Engineer: The target is a bacterial thioesterase domain-containing protein.

Target sequence: MNALNKKKELEESRKEMTGLQQMLSIIDGGTPPPIARTLGFDLSEVSHGKAVFTGMPGEKHLNPLGTVHGGYAATLLDSALGCAIHTVLEPGERYTTVDLNIKYLRAMLPGMGKITVTAEVVHKGRKIATSEGRLVGEDGKVYATGNTTCVIY

Starting minibinder: MKPTNRQVLQSARGILEVMAHIFADLPDAELLEIAEDALEFVEFYEKRNAGDPGEDPADMEEGKRLMRKRIAELKELMQ

Modelled complex:
């Protein structure tokens, strides 16, 4: 049995799992996706139709003017929004994001502490799903919001 | 923040516009399902956003007409 055949067997097993089971398996496996390692954020919670990410914005996330780069917030929102939709998929379903809409409400500063990004599914049709999410600081204020639309196939 | 009807229509029409490219491997019947469900997605948000400030139902009717035209074209291709 070579590594290619083992990878193929694992992929076929995951096709039998619901999207929520797949996400729970990834959390239990303890291997964050590379983008999460690169930006230093974590998937904290999944449940049916919901995903929560946490992050610690700091010096390495700044734009040239010294505030937290909007792309940091956008990546976290994109991750949470997509993951929320992933949790409602049936076995064998795949999905792709077709848009991402972000609104920035408050500037994020280094040293603001932990942020929490929560996304929830709002609409799940047979082929189209949407989710909405927000990024909240330790102060309880909303710093950004987002929504996404995915096609399921 | 929930999307406006205009944003929803833009997303739905965008899906119809690019689905032959992005979903080129899918059978025509599944492409039709995606197109029909995209229209239902627009209608879901129209109900959800009813009465919201700045939402004008007339703005949405031409967009939906064009989506129905595309759906009809897909049905013709499946003959």
């Amino acid at each position: 049995m070579n590594a290619l055949n083992k990878k193929k067997e694992l992929e076929e097993s995951r096709k039998e799992m619901t999207g929520l089971q797949q996400m729970l398996s990834i959390i239990d496996g303890g291997t964050p996706p590379p983008i999460a390692r690169t930006l230093g954020f974590d998937l904290s919670e999944v449940s049916h139709g919901k995903a929560v990410f946490t992050g610690m914005p700091g010096e390495k996330h700044l734009n040239p003017l010294g505030t937290v780069h909007g792309g940091y917030a956008a990546t976290l929102l994109d991750s949470a929004l997509g993951c929320a939709i992933h949790t409602v998929l049936e076995p064998g379903e795949r999905y792709t994001t077709v848009d991402l809409n972000i609104k920035y409400l408050r500037a994020m500063l280094p040293g603001m502490g932990k942020i929490t990004v929560t996304a929830e599914v709002v609409h799940k049709g047979r082929k189209i799903a949407t989710s909405e999410g927000r990024l909240v600081g330790e102060d309880g204020k909303v710093y950004a919001t987002g929504n996404t639309t995915c096609v399921i196939y | 923040m929930k999307p406006t009807n205009r944003q929803v229509l833009q997303s739905a029409r965008g899906i119809l516009e690019v689905m032959a490219h992005i979903f080129a491997d899918l059978p025509d019947a599944e492409l039709l399902e995606i197109a029909e469900d995209a229209l239902e997605f627009v209608e879901f948000y129209e109900k959800r956003n009813a009465g919201d400030p700045g939402e004008d139902p007339a703005d949405m009717e031409e967009g939906k007409r064009l989506m129905r035209k595309r759906i009809a074209e897909l049905k013709e291709l499946m003959q």

Analyst: All structures and changes in binding discussed here are predictions, not measurements.

Engineer: What is your verdict on S11T+D37S: a help, a hindrance, or neither?

Analyst: A large predicted help, so this variant becomes the current lead. In the binder's first helix, Thr11 keeps serine's hydrogen bond to target Asp99 and adds packing against Asp99 and Thr149. In the second helix, Asp37 hydrogen-bonds to the target backbone at Arg126, Lys127 and Ile128; Ser37 keeps the bonds to Lys127 and Ile128. Threonine's extra methyl may improve the fit, and serine may be easier to bury than a charge, but neither substitution can be credited alone.

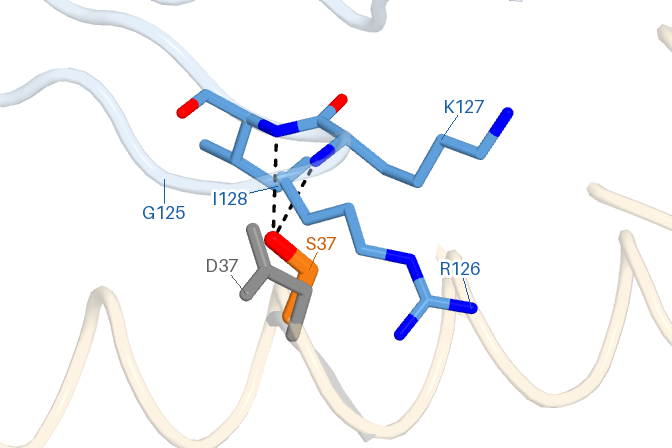
D37S beside target Gly125 through Ile128, with the old side chain gray, the new one orange and target residues blue. Each close-up shows one of several predicted models, with close polar atoms joined by dashes; the text goes by what most predictions agree on, which may be fewer bonds.

Engineer: Is F23G+F41I expected to keep, gain or lose binding?

Analyst: Likely to lose a great deal. Phe23, in the binder's first helix, rests against target Thr96, Val151 and Tyr153, whereas glycine makes no lasting contact. Phe41, in the second, covers target His123, Ile128, Thr130 and Thr149; isoleucine reaches only Ile128. Binder Ser37 also loses its bonds to the target backbone.

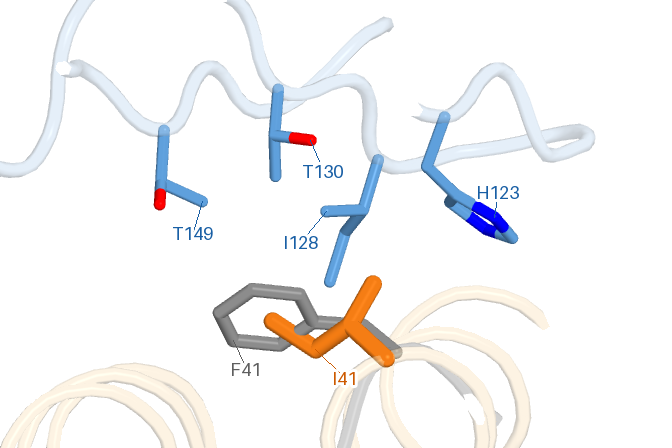
F41I with target His123, Ile128, Thr130 and Thr149.

Engineer: Before I order S37W, does it hurt binding?

Analyst: Yes, predicted binding suffers badly. Binder Ser37 sits against the target backbone at Lys127 and Ile128, where tryptophan is probably too bulky. That remains an inference, since this variant cannot be placed reliably on the target.

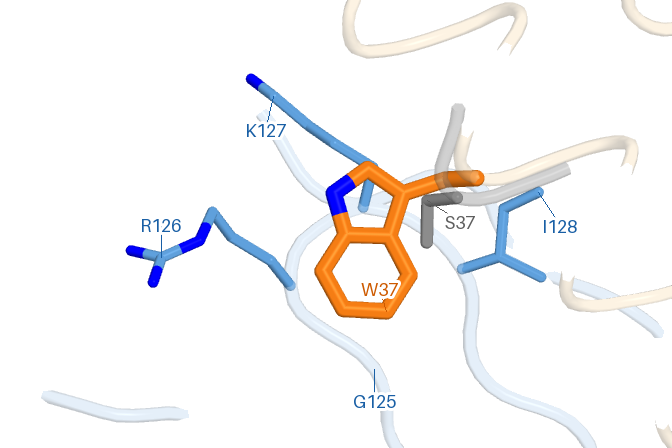
S37W with target Gly125 through Ile128.

Engineer: Is M1L a stronger binder than the current lead, or a weaker one?

Analyst: Neither; it is predicted to bind about equally, so Met1 stays. At the binder's N-terminus, methionine makes backbone hydrogen bonds to target Thr145 and Asn147. Leucine keeps the Asn147 bond and lies against target Arg134 and Thr145, apparently an even trade.

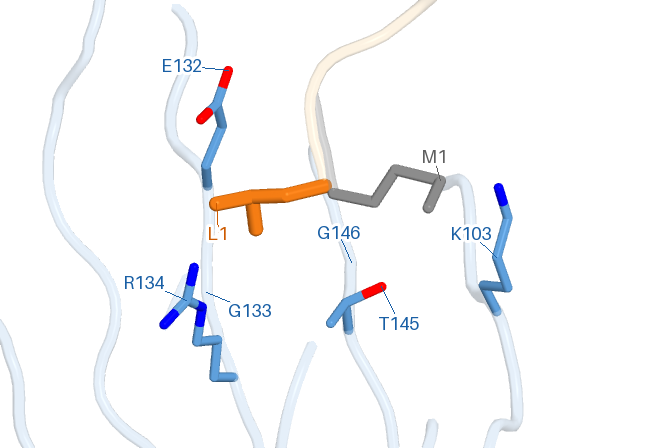
M1L with nearby target residues, including Lys103, Arg134 and Thr145.

Engineer: Is F41M going to bind worse?

Analyst: No, better by prediction, and it joins the current lead. Binder Met41 touches the same target residues as phenylalanine: His123, Ile128, Thr130 and Thr149. Its flexible chain may settle more comfortably on these strands, but the contacts alone don't explain the gain.

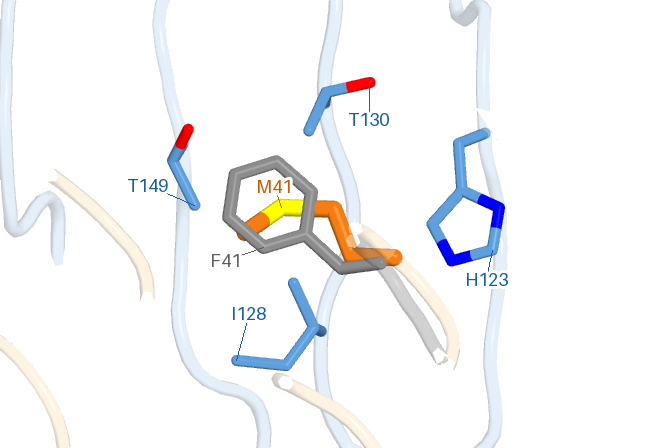
F41M with target His123, Ile128, Thr130 and Thr149.

Engineer: Is binding enhanced by D59G?

Analyst: No, computed binding is essentially unaltered, and Asp59 stays. It lies in the binder's third helix, where neither aspartate nor glycine makes sustained contact with the target.

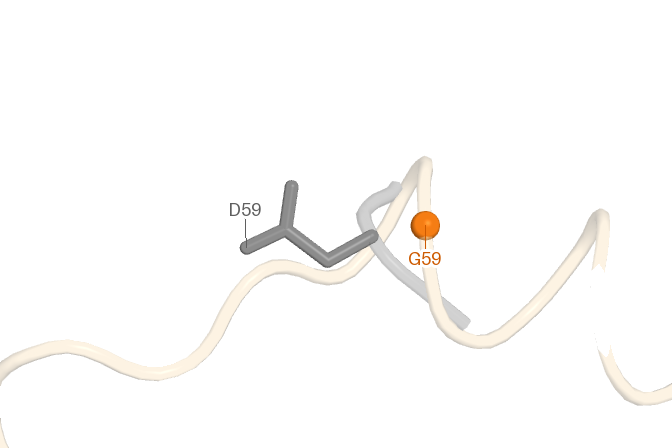
D59G, with no target residue near enough to draw.

Engineer: Would M41W help, hinder, or neither?

Analyst: Neither, really, in the prediction, so Met41 remains. Tryptophan keeps the packing against target His123, Ile128 and Thr149 and hydrogen-bonds to Thr130, while contacts elsewhere come and go. The site evidently has room for a large ring, so smaller size alone is unlikely to explain methionine's advantage over phenylalanine.

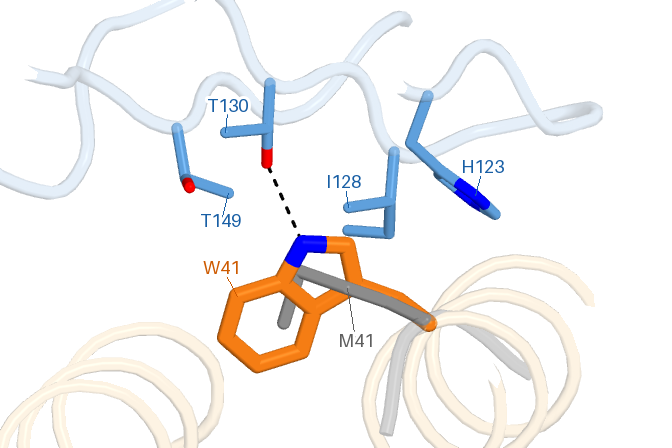
M41W with target His123, Ile128, Thr130 and Thr149.

Engineer: Should I expect E33H+E36A to keep, gain or lose binding?

Analyst: Expect it to lose binding. In the binder's second helix, His33 retains glutamate's contact with target Lys127 and adds a hydrogen bond to Arg126. However, binder Ala36 gives up Glu36's salt bridge to that arginine, and binder Glu40 loses its bridge too. Removing acids beside this basic target loop probably costs more than histidine returns.

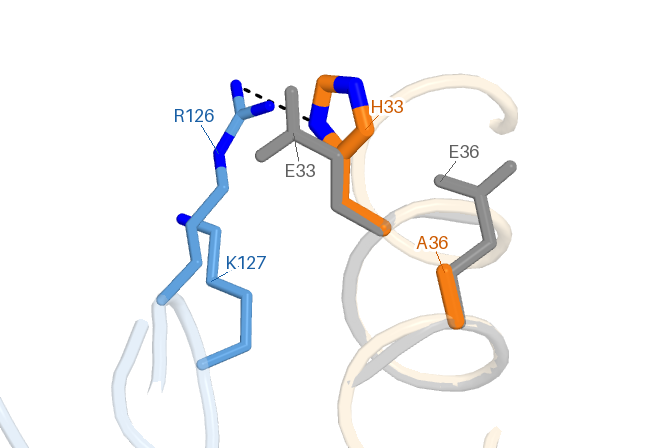
E33H+E36A with target Arg126 and Lys127.

Engineer: Before Y45F goes on the order sheet, does it hurt?

Analyst: Yes, modelled binding suffers. Tyr45, in the binder's second helix, lies against target Val122 and Thr130 and hydrogen-bonds to Thr130. Phenylalanine preserves the packing but lacks the hydroxyl, which suggests that the bond matters.

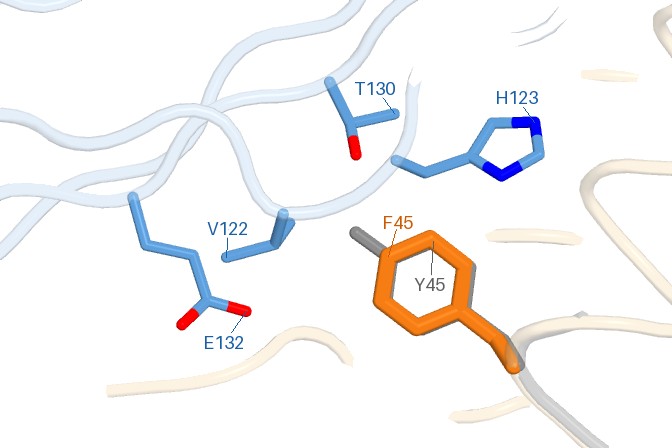
Y45F with target Val122, His123, Thr130 and Glu132.

Engineer: Which describes I15Y: stronger than the current lead, or weaker?

Analyst: Much weaker, as computed. In the binder's first helix, tyrosine meets target Val98 and Val151 just as isoleucine does. But binder Thr11 loses packing against target Asp99, and binder Phe23 against target Thr96 and Val151. The larger ring may keep its neighbors from seating.

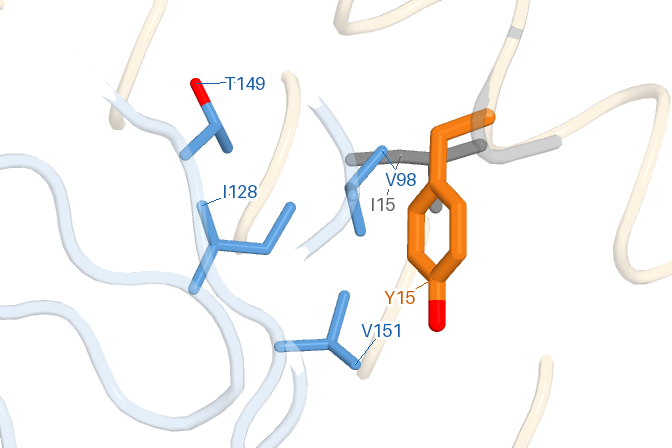
I15Y with target Val98, Ile128, Thr149 and Val151.

Engineer: Will E40W bind the target worse?

Analyst: Yes, far worse in the prediction. This second-helix position trades a salt bridge with target Arg126 for packing against His123. That arginine pairs with binder Glu33 instead of Glu36, and binder Ser37 loses its bond to target Ile128. The ring seems to unsettle the polar network around the loop.

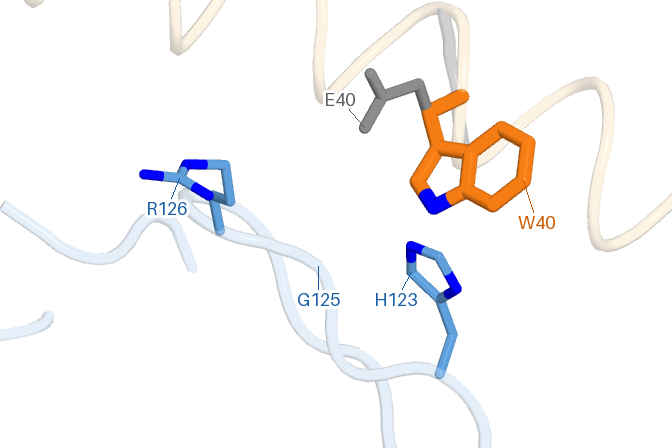
E40W with target His123, Gly125 and Arg126.

Engineer: Does S37Y enhance binding?

Analyst: No, predicted binding is greatly diminished. Tyrosine leans on target Arg126 and Lys127 but forfeits serine's hydrogen bonds to the backbone. Binder Glu36 and Glu40 also lose their bridges to target Arg126, although binder Glu33 gains one. Again, bulk appears to fit poorly here.

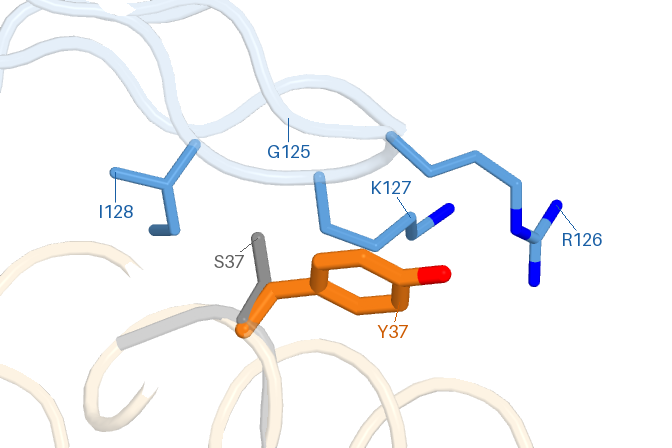
S37Y with target Gly125 through Ile128.

Engineer: Your verdict on I34V+S37P: help, hindrance, or neither?

Analyst: A large predicted hindrance. Ile34, in the binder's second helix, rests on target Lys127 and Val151, while the shorter valine only grazes Lys127 and Ile128. Binder Pro37 touches the loop without serine's hydrogen bonds, and binder Phe23 loses contact with target Val151 and Tyr153. Proline may also distort the helix, though the substitutions' effects cannot be separated.

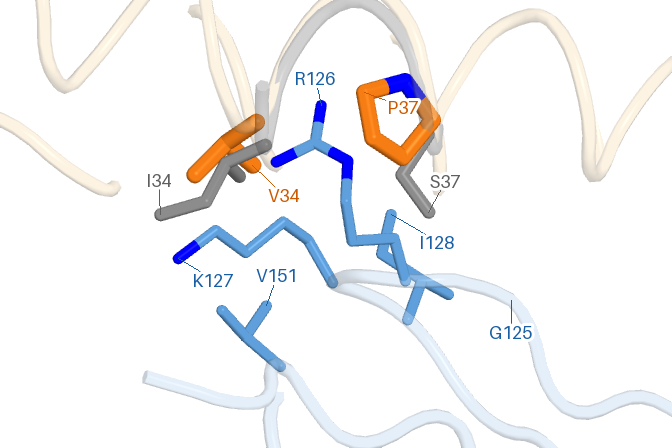
I34V+S37P with target Gly125 through Ile128 and Val151.

Engineer: Is F23Y+L26D likely to keep, gain or lose binding?

Analyst: It is expected to lose heavily. Binder Tyr23 fails to hold phenylalanine's contacts with target Thr96, Val151 and Tyr153. In the following binder loop, Asp26 gives up leucine's contact with target Tyr153. Added polarity probably suits this largely hydrophobic patch poorly, but either substitution could dominate.

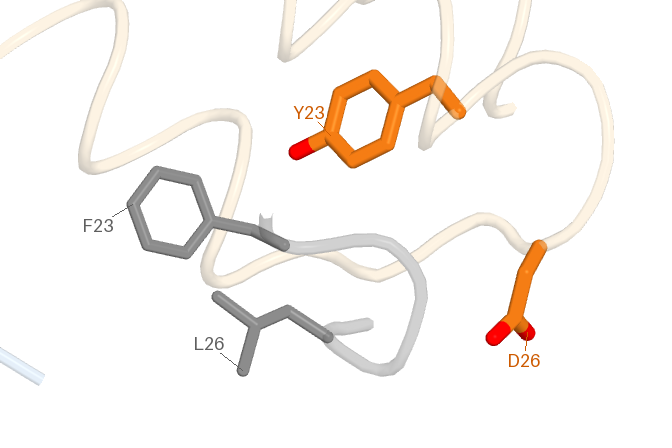
F23Y+L26D, with the old binder overlaid on the new pose and no target residue near enough to draw.

Engineer: Before I order I22E, does it hurt binding?

Analyst: No, it is predicted to help, and it enters the current lead. Ile22, in the binder's first helix, has no persistent target contact, and glutamate only brushes target Thr96 and Tyr153. Binder Ile15 gains packing against target Ile128, but other contacts disappear, including binder Glu40's bridge to target Arg126. These shifts don't clearly explain the improvement.

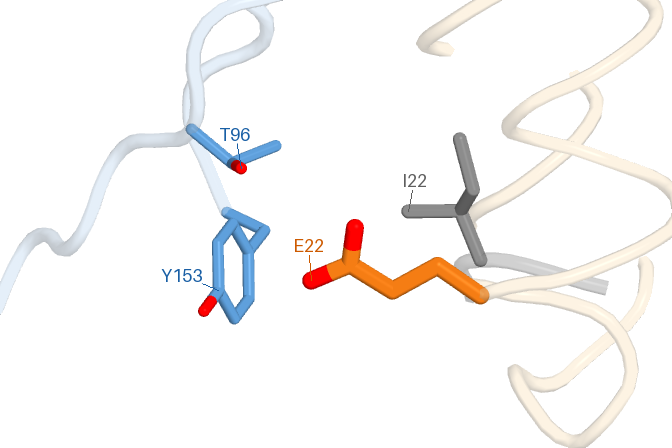
I22E with target Thr96 and Tyr153.

Engineer: Is S37E stronger or weaker than the current lead?

Analyst: Far weaker, by prediction. Yet glutamate hydrogen-bonds to the target backbone at Arg126 as well as serine's partners, Lys127 and Ile128. Binder Glu33 does lose its salt bridge to target Lys127. Accommodating a longer, charged side chain may cost more than the added contacts repay.

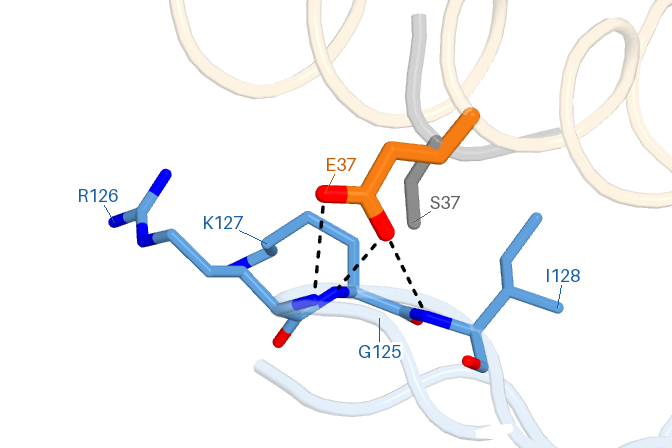
S37E with target Gly125 through Ile128.

Engineer: Is T11D going to bind worse?

Analyst: Yes, computed binding is much worse. Binder Thr11 hydrogen-bonds to target Asp99 and touches Thr149; aspartate loses both interactions and puts a negative charge beside Asp99, so repulsion is the likely cause. Binder Met1 and Pro3 also let go of target Asn147.

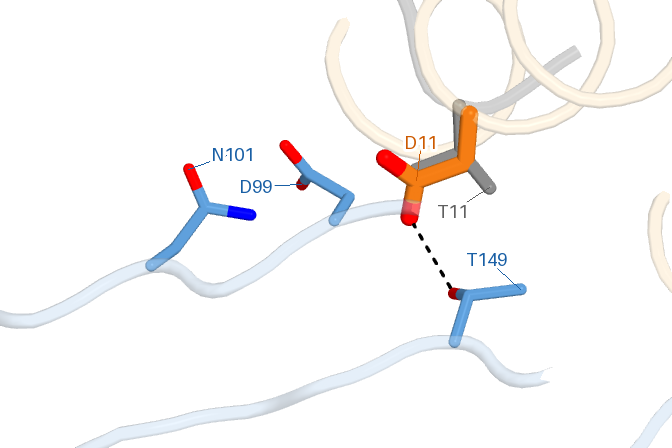
T11D with target Asp99, Asn101 and Thr149.

Engineer: Which design comes out best overall?

Analyst: The one carrying S11T+I22E+D37S+F41M, which is predicted to bind far better than the start, with a confidently modelled interface.

Final sequence: MKPTNRQVLQTARGILEVMAHEFADLPDAELLEIAESALEMVEFYEKRNAGDPGEDPADMEEGKRLMRKRIAELKELMQ

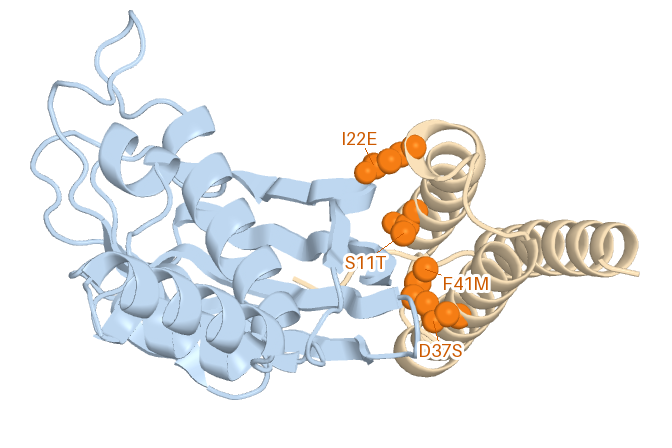
The whole final complex, with the target pale blue, the binder pale orange and side chains that differ from the start as orange spheres.

Engineer: What does this target want from a binder?

Analyst: The predictions favor hydrophobic cover over its strands: binder Ile15 on target Val98 and Ile128, binder Phe23 on target Thr96, Val151 and Tyr153, and binder Ile34 on target Lys127 and Val151. Methionine or tryptophan suits binder position 41, against target His123 and Ile128.

They also favor well-placed hydroxyls: binder Thr11 for target Asp99, binder Tyr45 for target Thr130, and the binder's small Ser37 for the target backbone at Lys127 and Ile128. Acids on the second helix complement target Arg126 and Lys127, and glutamate beats isoleucine at binder position 22, for unclear reasons.

On the binder, the predictions argue against large rings or glutamate at 37, tyrosine at 15, tryptophan at 40 and negative charge at 11. Variants that strip the packing around Phe23 or the acids facing the target's basic loop also fare poorly.